Interviewer: The target is a CDI immunity protein domain-containing protein from Bacillales: MSEEVFIIEEFSEKVELMRLYYKIIGDGKFMEAIENFKNKQGFGIDPVCCIFANEYQPGEEGYFGETGVNFSIQPPMAEVEENAIVDENVFFQYLTEAGEDYLTRRPQDRTRVEVSLKELKEILNLS

The starting nanobody, numbered sequentially along its chain, is: QVQLVESGGGLVQPGRSLRLSCAASGYISSLFRMAWYRQAPGKQRELVASIYSDDITYYADSVKGRFTISRDNGKNTVYLQMNSLKPEDTAVYYCNVGSRSYWGQGTQVTVSS

In silico complex, binder last:
Amino acid sequence: MSEEVFIIEEFSEKVELMRLYYKIIGDGKFMEAIENFKNKQGFGIDPVCCIFANEYQPGEEGYFGETGVNFSIQPPMAEVEENAIVDENVFFQYLTEAGEDYLTRRPQDRTRVEVSLKELKEILNLS
Amino acid sequence: QVQLVESGGGLVQPGRSLRLSCAASGYISSLFRMAWYRQAPGKQRELVASIYSDDITYYADSVKGRFTISRDNGKNTVYLQMNSLKPEDTAVYYCNVGSRSYWGQGTQVTVSS
């Protein structure tokens, strides 16, 4: 029996999923997620996951290309697995947004967040 | 099986408000996402707002700050409060429950001076 998998094409629906991801992992896991991202490693808490392209080899199940980041949500929260694939610039833009939201609740972490995001930006070679 | 009935559409002048409602018949407690989409003539249907919980909402940039989505799980109802309406908000608005499973028939919103 084949499992249905959906690839989100609409950008607004990709933004929806990225924001949902950060809400679901929560403030308690936000900094852990960033530390994984700095190693170009994904981070997830059922039912959501964020995976970098370098974590797959061509031909492997889940492979989505040579670059980019895949945000996913699994049943039963979604009816079928849904995937939002974005480039690393978009990934970083919405991670930065999530960081500012986090800092409204955890302002004491500002330096740690800012340093980690600066380091990540360098690791991703973003201008 | 779930059926959705939208209401609250109409013809209004720019700057005015409307409140859309979508009542679900049937059992929906296992379906977390409720959403409003809209489709203007000749355009693709677009996501306007969605809600998983009172704290997990999404708004398209074109409506952020003007529209508010909310839900009443006790009544199986999702709402869209639309303030400061503009002519570009003119569309048929569709309620969606689940990712792609249940859609309403749509309610027309027309914003015209």

Designer: All structures and outcomes here are computed predictions, untested by experiment.

Interviewer: Lysine in place of Arg100 and asparagine in place of Tyr102, in the binder's CDR3 loop: keep or toss?

Designer: Toss; predicted binding worsens greatly. Arg100 rests against the target's Phe6 and forms salt bridges with its Glu13 and Glu82, while Tyr102 only grazes target Glu79. The variant has no reliable placement. Lysine keeps the charge but lacks arginine's flat, branched tip, which may matter, though the replacements cannot be judged separately.

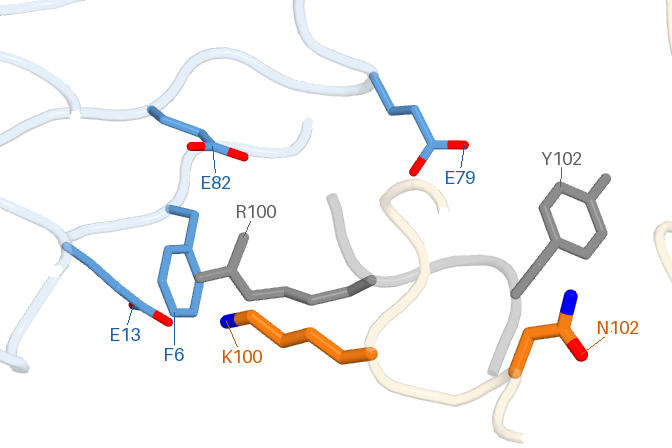
Lysine and asparagine in place of Arg100 and Tyr102, overlaid on the earlier pose near target Phe6, Glu13, Glu79 and Glu82, with old side chains gray, new ones orange and target residues blue. Only one of the repeated predictions is pictured each time, with dashes for its possible hydrogen bonds; a bond that most other predictions lack is treated as absent in the text.

Interviewer: Does glutamate in place of Asp55, in CDR2, raise, lower or preserve binding?

Designer: It lowers predicted binding sharply. Asp55 has no stable contact with the target, and glutamate merely carries the same charge one carbon farther out. Yet the binding arrangement becomes uncertain, and the contacts do not explain why.

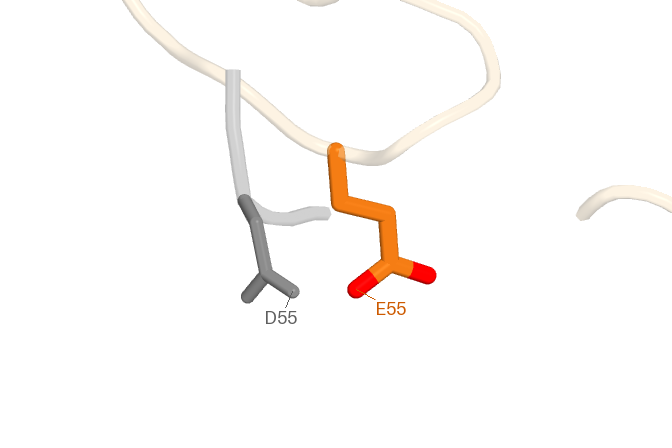
Glutamate in place of Asp55, overlaid on the earlier pose, with no target residue close enough to draw.

Interviewer: With asparagine in place of Gly98 and proline in place of Ser101, would the binder hold on more firmly?

Designer: No, far less firmly, by prediction. Both original CDR3 residues only brush target Glu79, and the variant cannot be placed with confidence. Losing a flexible glycine or adding a rigid proline could distort the loop.

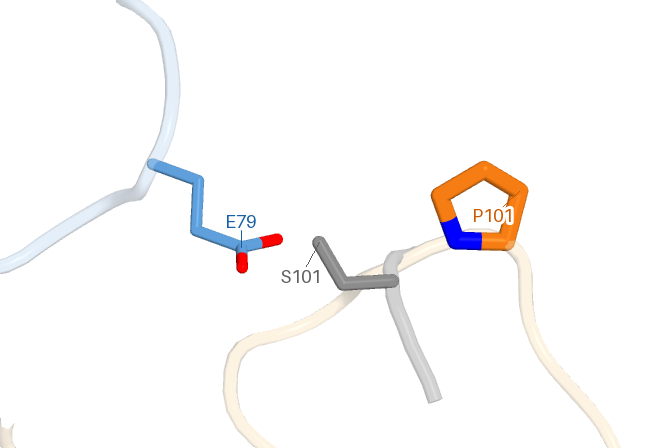
Proline in place of Ser101, overlaid on the earlier pose beside target Glu79.

Interviewer: Rate glycine in place of Arg100 with lysine in place of Ser101: helps, hurts or neutral?

Designer: It hurts predicted binding badly, leaving no dependable pose. Glycine removes the side chain that reaches target Phe6, Glu13 and Glu82. A positive charge one position along apparently cannot compensate, and may do harm of its own.

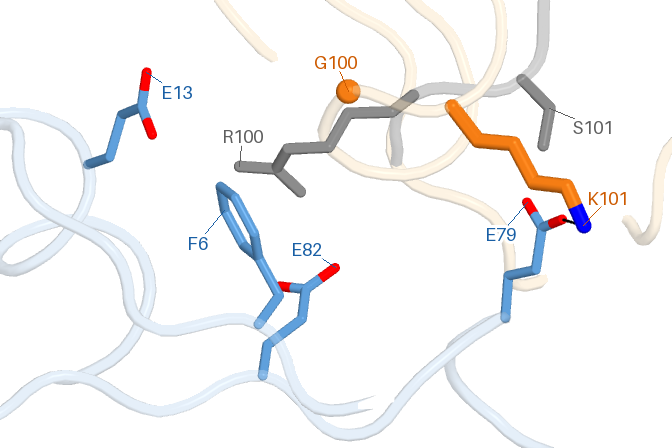
Glycine and lysine in place of Arg100 and Ser101, with target Phe6, Glu13, Glu79 and Glu82.

Interviewer: Does threonine in place of Ile28, in CDR1, give the target a stronger partner?

Designer: No, a much weaker one is predicted, with no clear docking position. Threonine is smaller and more polar, but Ile28 makes no lasting target contact, so the interface offers no explanation.

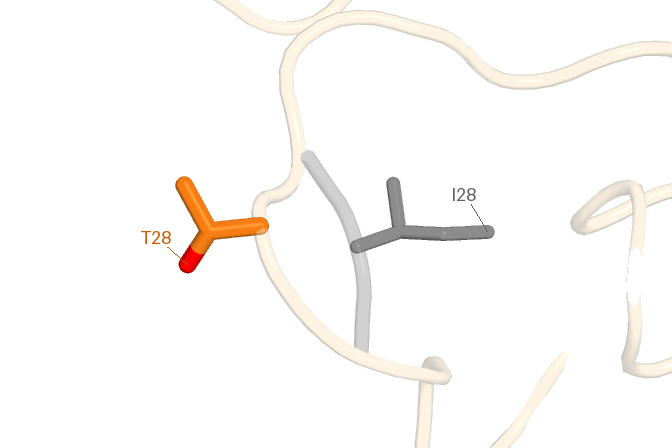
Threonine in place of Ile28, overlaid on the earlier pose, with no target residue within drawing range.

Interviewer: Does the design with serine in place of Phe32 and arginine in place of Tyr52 lose affinity?

Designer: Yes, much of the predicted affinity is lost. Phe32 in CDR1 lies against target Met77, and Tyr52 in CDR2 against target Leu20 and Met77. The variant's position is unresolved. Trading aromatic rings for polar and charged groups probably suits this greasy patch poorly, though either replacement could be responsible.

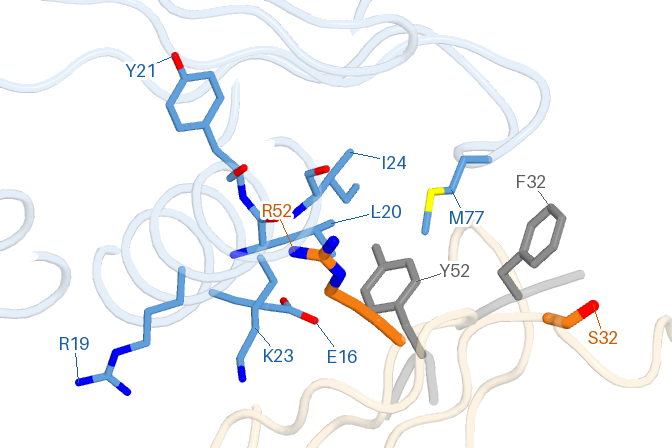
Serine and arginine in place of Phe32 and Tyr52, overlaid on the earlier pose near target Glu16, Arg19, Leu20, Tyr21, Lys23, Ile24 and Met77.

Interviewer: Arginine in place of Ser99, in CDR3: keep or toss?

Designer: Keep; predicted binding improves. Serine makes a backbone hydrogen bond to target Glu79 and a hydrogen bond to target Glu82. Arginine instead lies against the target's Phe6 and Ile8 and forms salt bridges with its Glu13, Glu16 and Glu82. A long, positive side chain seems well matched to this acidic cluster.

Meanwhile, binder Arg100 gives up its bridge to Glu82, and binder Tyr52 gains a hydrogen bond to that glutamate and contact with target Ile73. This design replaces the starting nanobody as the template for further changes.

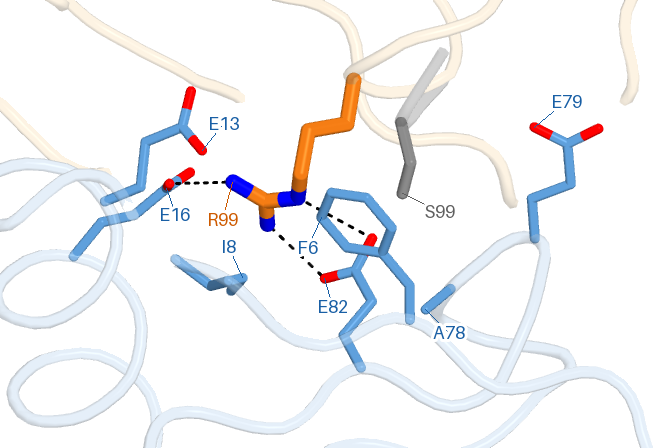
Arginine in place of Ser99, with target Phe6, Ile8, Glu13, Glu16, Ala78, Glu79 and Glu82.

Interviewer: Does serine in place of Thr57, in CDR2, raise, lower or preserve binding?

Designer: It lowers modelled binding greatly. Threonine has a backbone hydrogen bond to target Lys23, which serine scarcely reaches. The binder shifts, and its Tyr52 loses target Ile73 and Glu82. Threonine's branched side chain may help hold this stretch of backbone in position.

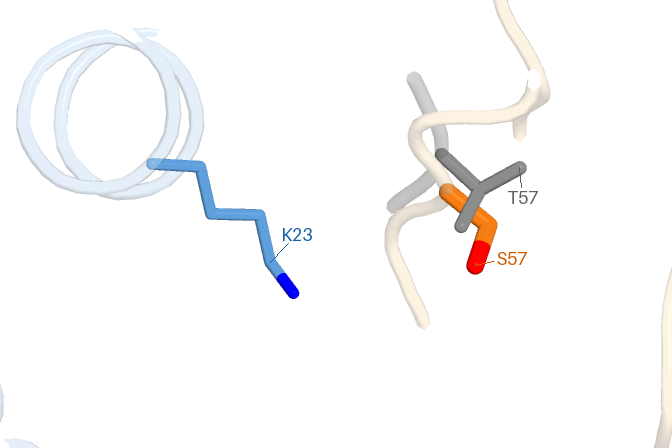
Serine in place of Thr57, with target Lys23.

Interviewer: With leucine in place of Tyr52, would the binder grip more firmly?

Designer: No, it is expected to grip less firmly. In the template, this CDR2 tyrosine touches the target's Leu20, Ile73 and Met77 and hydrogen bonds to its Glu82. Leucine retains only Met77, suggesting that hydrophobicity alone cannot stand in for the ring's reach and hydroxyl.

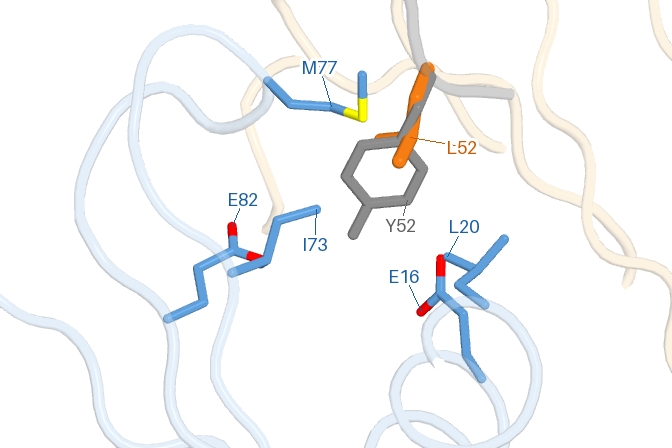
Leucine in place of Tyr52, with target Glu16, Leu20, Ile73, Met77 and Glu82.

Interviewer: Rate tyrosine in place of Arg99: helps, hurts or neutral?

Designer: It hurts severely in the prediction, and no trustworthy pose emerges. Tyrosine offers bulk and a hydrogen bonding group, but cannot reproduce arginine's salt bridges to target Glu13, Glu16 and Glu82. The missing charge or the rigid ring could be the problem.

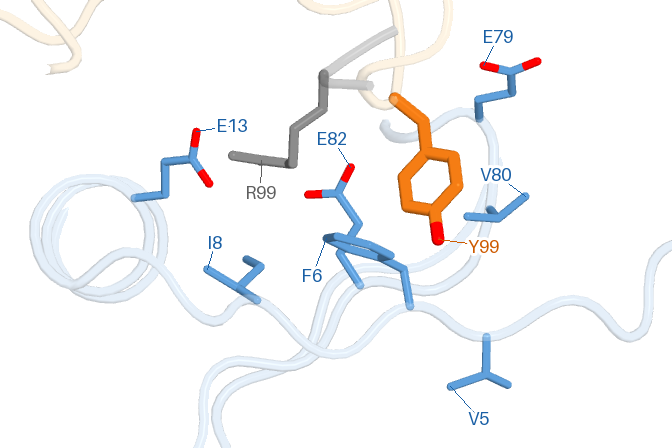
Tyrosine in place of Arg99, with target Val5, Phe6, Ile8, Glu13, Glu79, Val80 and Glu82.

Interviewer: Do tryptophan in place of Asp54 and leucine in place of Arg99 make a stronger partner than the template?

Designer: No, a far weaker one by prediction, without a settled placement. Asp54 in CDR2 only skims target Met77, whereas Arg99 engages the acidic cluster. Leucine's side chain offers those glutamates neither charge nor hydrogen bonds, a plausible cause, although the bulky tryptophan may contribute.

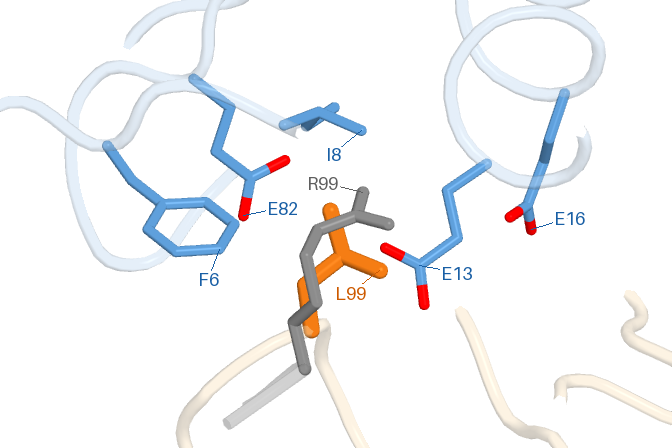
Leucine in place of Arg99, with target Phe6, Ile8, Glu13, Glu16 and Glu82.

Interviewer: Does the design with alanine in place of Phe32 and isoleucine in place of Ser53 lose affinity?

Designer: No, it gains predicted affinity and becomes the template. Phe32 in CDR1, by now resting on target Glu79, gives way to an alanine with no persistent contact. In CDR2, position 53 trades a glancing touch on target Met77 for one on target Pro76. The binder's framework Tyr37 gains packing against target Glu13, while its Tyr52 loses target Ile73 and Glu82. These mixed changes do not clearly explain the gain, and neither replacement can take sole credit.

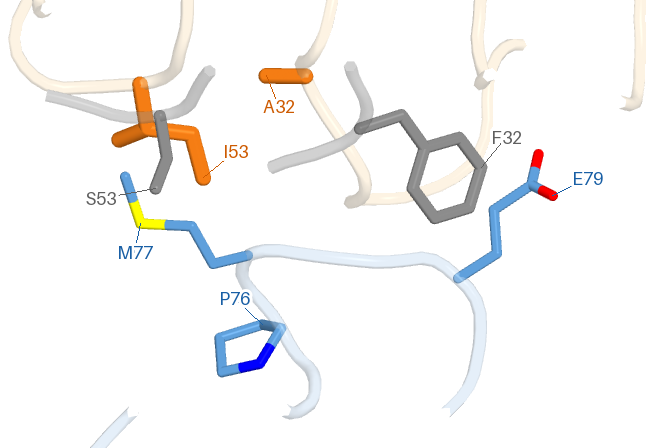
Alanine and isoleucine in place of Phe32 and Ser53, with target Pro76, Met77 and Glu79.

Interviewer: Leucine in place of Asp54: keep or toss?

Designer: Either; predicted binding is about the same, so the template stays. Neither side chain holds a contact with the target, which may be why the charge is dispensable. Binder Tyr52 recovers target Ile73 and Glu82, while binder Ile56 loses target Leu20.

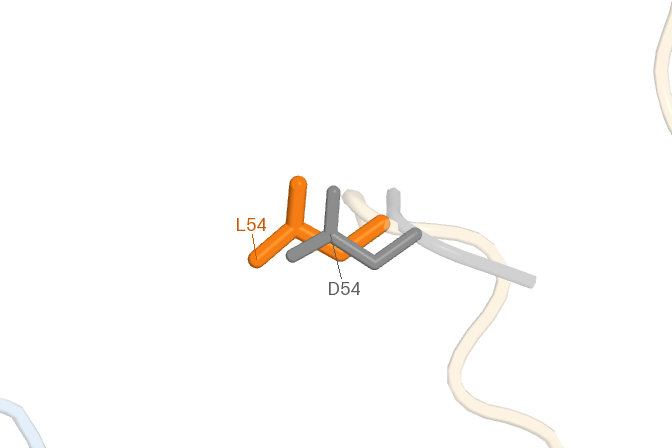
Leucine in place of Asp54, with no target residue near enough to show.

Interviewer: Does phenylalanine in place of Leu31, in CDR1, raise, lower or preserve binding?

Designer: It roughly preserves computed binding. Leucine lightly touches the target's Pro76, Met77 and Glu79; the ring settles against Glu79, while binder Tyr37 loses its packing with target Glu13. The extra bulk brings no evident benefit and is not carried forward.

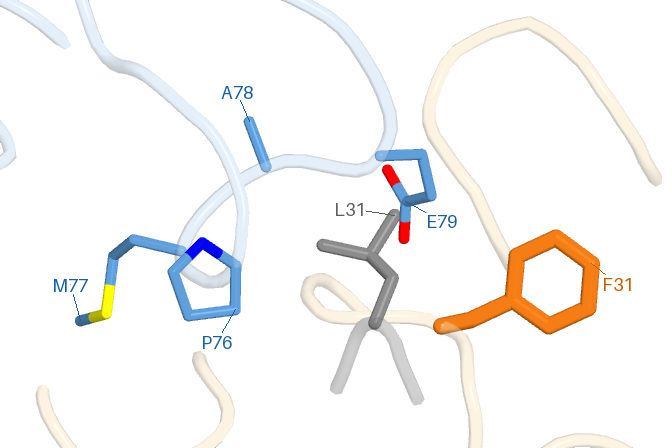
Phenylalanine in place of Leu31, with target Pro76, Met77, Ala78 and Glu79.

Interviewer: With isoleucines in place of Ser30 and Tyr58, would the binder hold on more firmly?

Designer: Yes, more firmly by prediction, and both enter the template. Position 30 in CDR1 has no regular target contact before or after. In CDR2, Tyr58 lies against target Val15, Glu16 and Arg19, whereas isoleucine covers Glu16, Arg19, Leu20 and Lys23 along that helix. Elsewhere, binder Leu47 loses target Glu13 and binder Ile56 loses target Leu20.

A compact, branched side chain may fit better against the helix's leucine and the carbon stems of its charged residues. That makes Ile58 the likelier contributor, but its effect is not isolated.

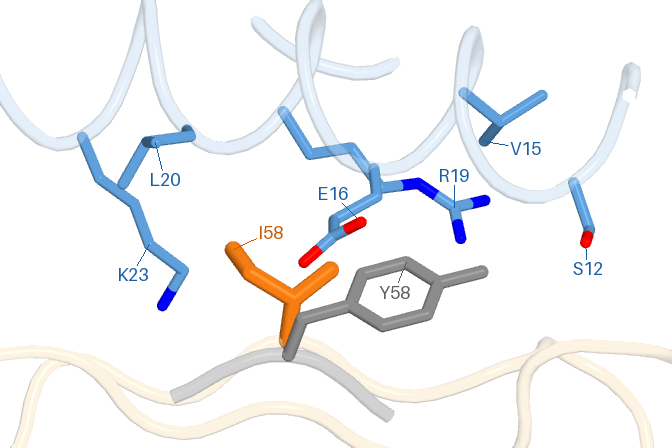
Isoleucine in place of Tyr58, with target Ser12, Val15, Glu16, Arg19, Leu20 and Lys23.

Interviewer: Does the design with threonine in place of Ile28 and phenylalanine in place of Leu31 lose affinity?

Designer: No, predicted affinity is essentially preserved, and the template stands. Position 28 still forms no stable contact, and position 31 exchanges packing on target Pro76 for a faint touch on target Glu79. Binder Ala32 and Ile56 pick up target Met77 and Leu20, respectively. Threonine at 28 is very costly in the starting nanobody, so its effect appears to depend on the surrounding sequence.

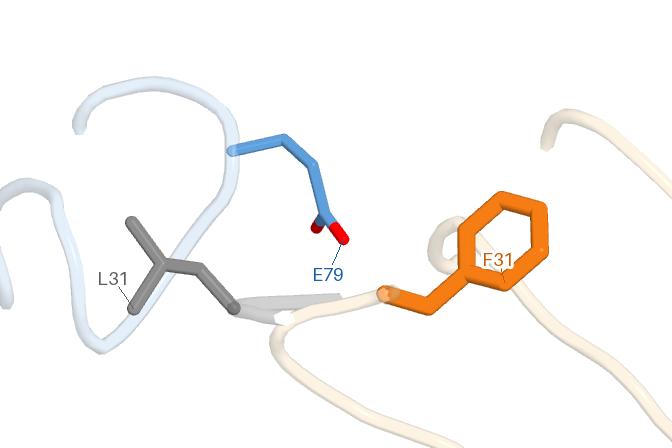
Phenylalanine in place of Leu31 near target Glu79, with the old binder overlaid on the new pose.

Interviewer: Which design is best overall?

Designer: The one carrying Ile30, Ala32, Ile53, Ile58 and Arg99. It is predicted to bind far better than the start, with a confidently modelled interface: QVQLVESGGGLVQPGRSLRLSCAASGYISILARMAWYRQAPGKQRELVASIYIDDITIYADSVKGRFTISRDNGKNTVYLQMNSLKPEDTAVYYCNVGRRSYWGQGTQVTVSS

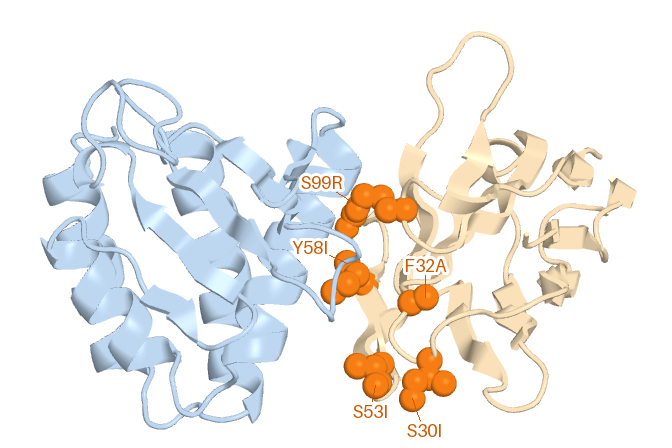
The whole final complex, with the target pale blue, the binder pale orange and side chains that differ from the start as orange spheres.

Interviewer: What does this target want from a binder?

Designer: The predictions favor positive charge and hydrogen bond donors facing the target's Glu13, Glu16 and Glu82. Binder Arg99 bridges that cluster and is the only replacement to improve predicted binding on its own. The binder's Arg33, Ser50 and Tyr52 also engage Glu16, its Tyr37 bonds to Glu13, and its Arg100 covers target Phe6.

They also favor nonpolar packing from CDR2: tyrosine at 52 across target Leu20 and Met77, and probably a branched aliphatic residue at 58 along the helix, with threonine retained at 57.

They disfavor tyrosine or leucine at binder position 99, and the designs that replace Tyr52 or Arg100 or stiffen CDR3. Positions 31 and 54 tolerate some change, but a lack of contact does not make a position safe to alter, as Asp55 shows.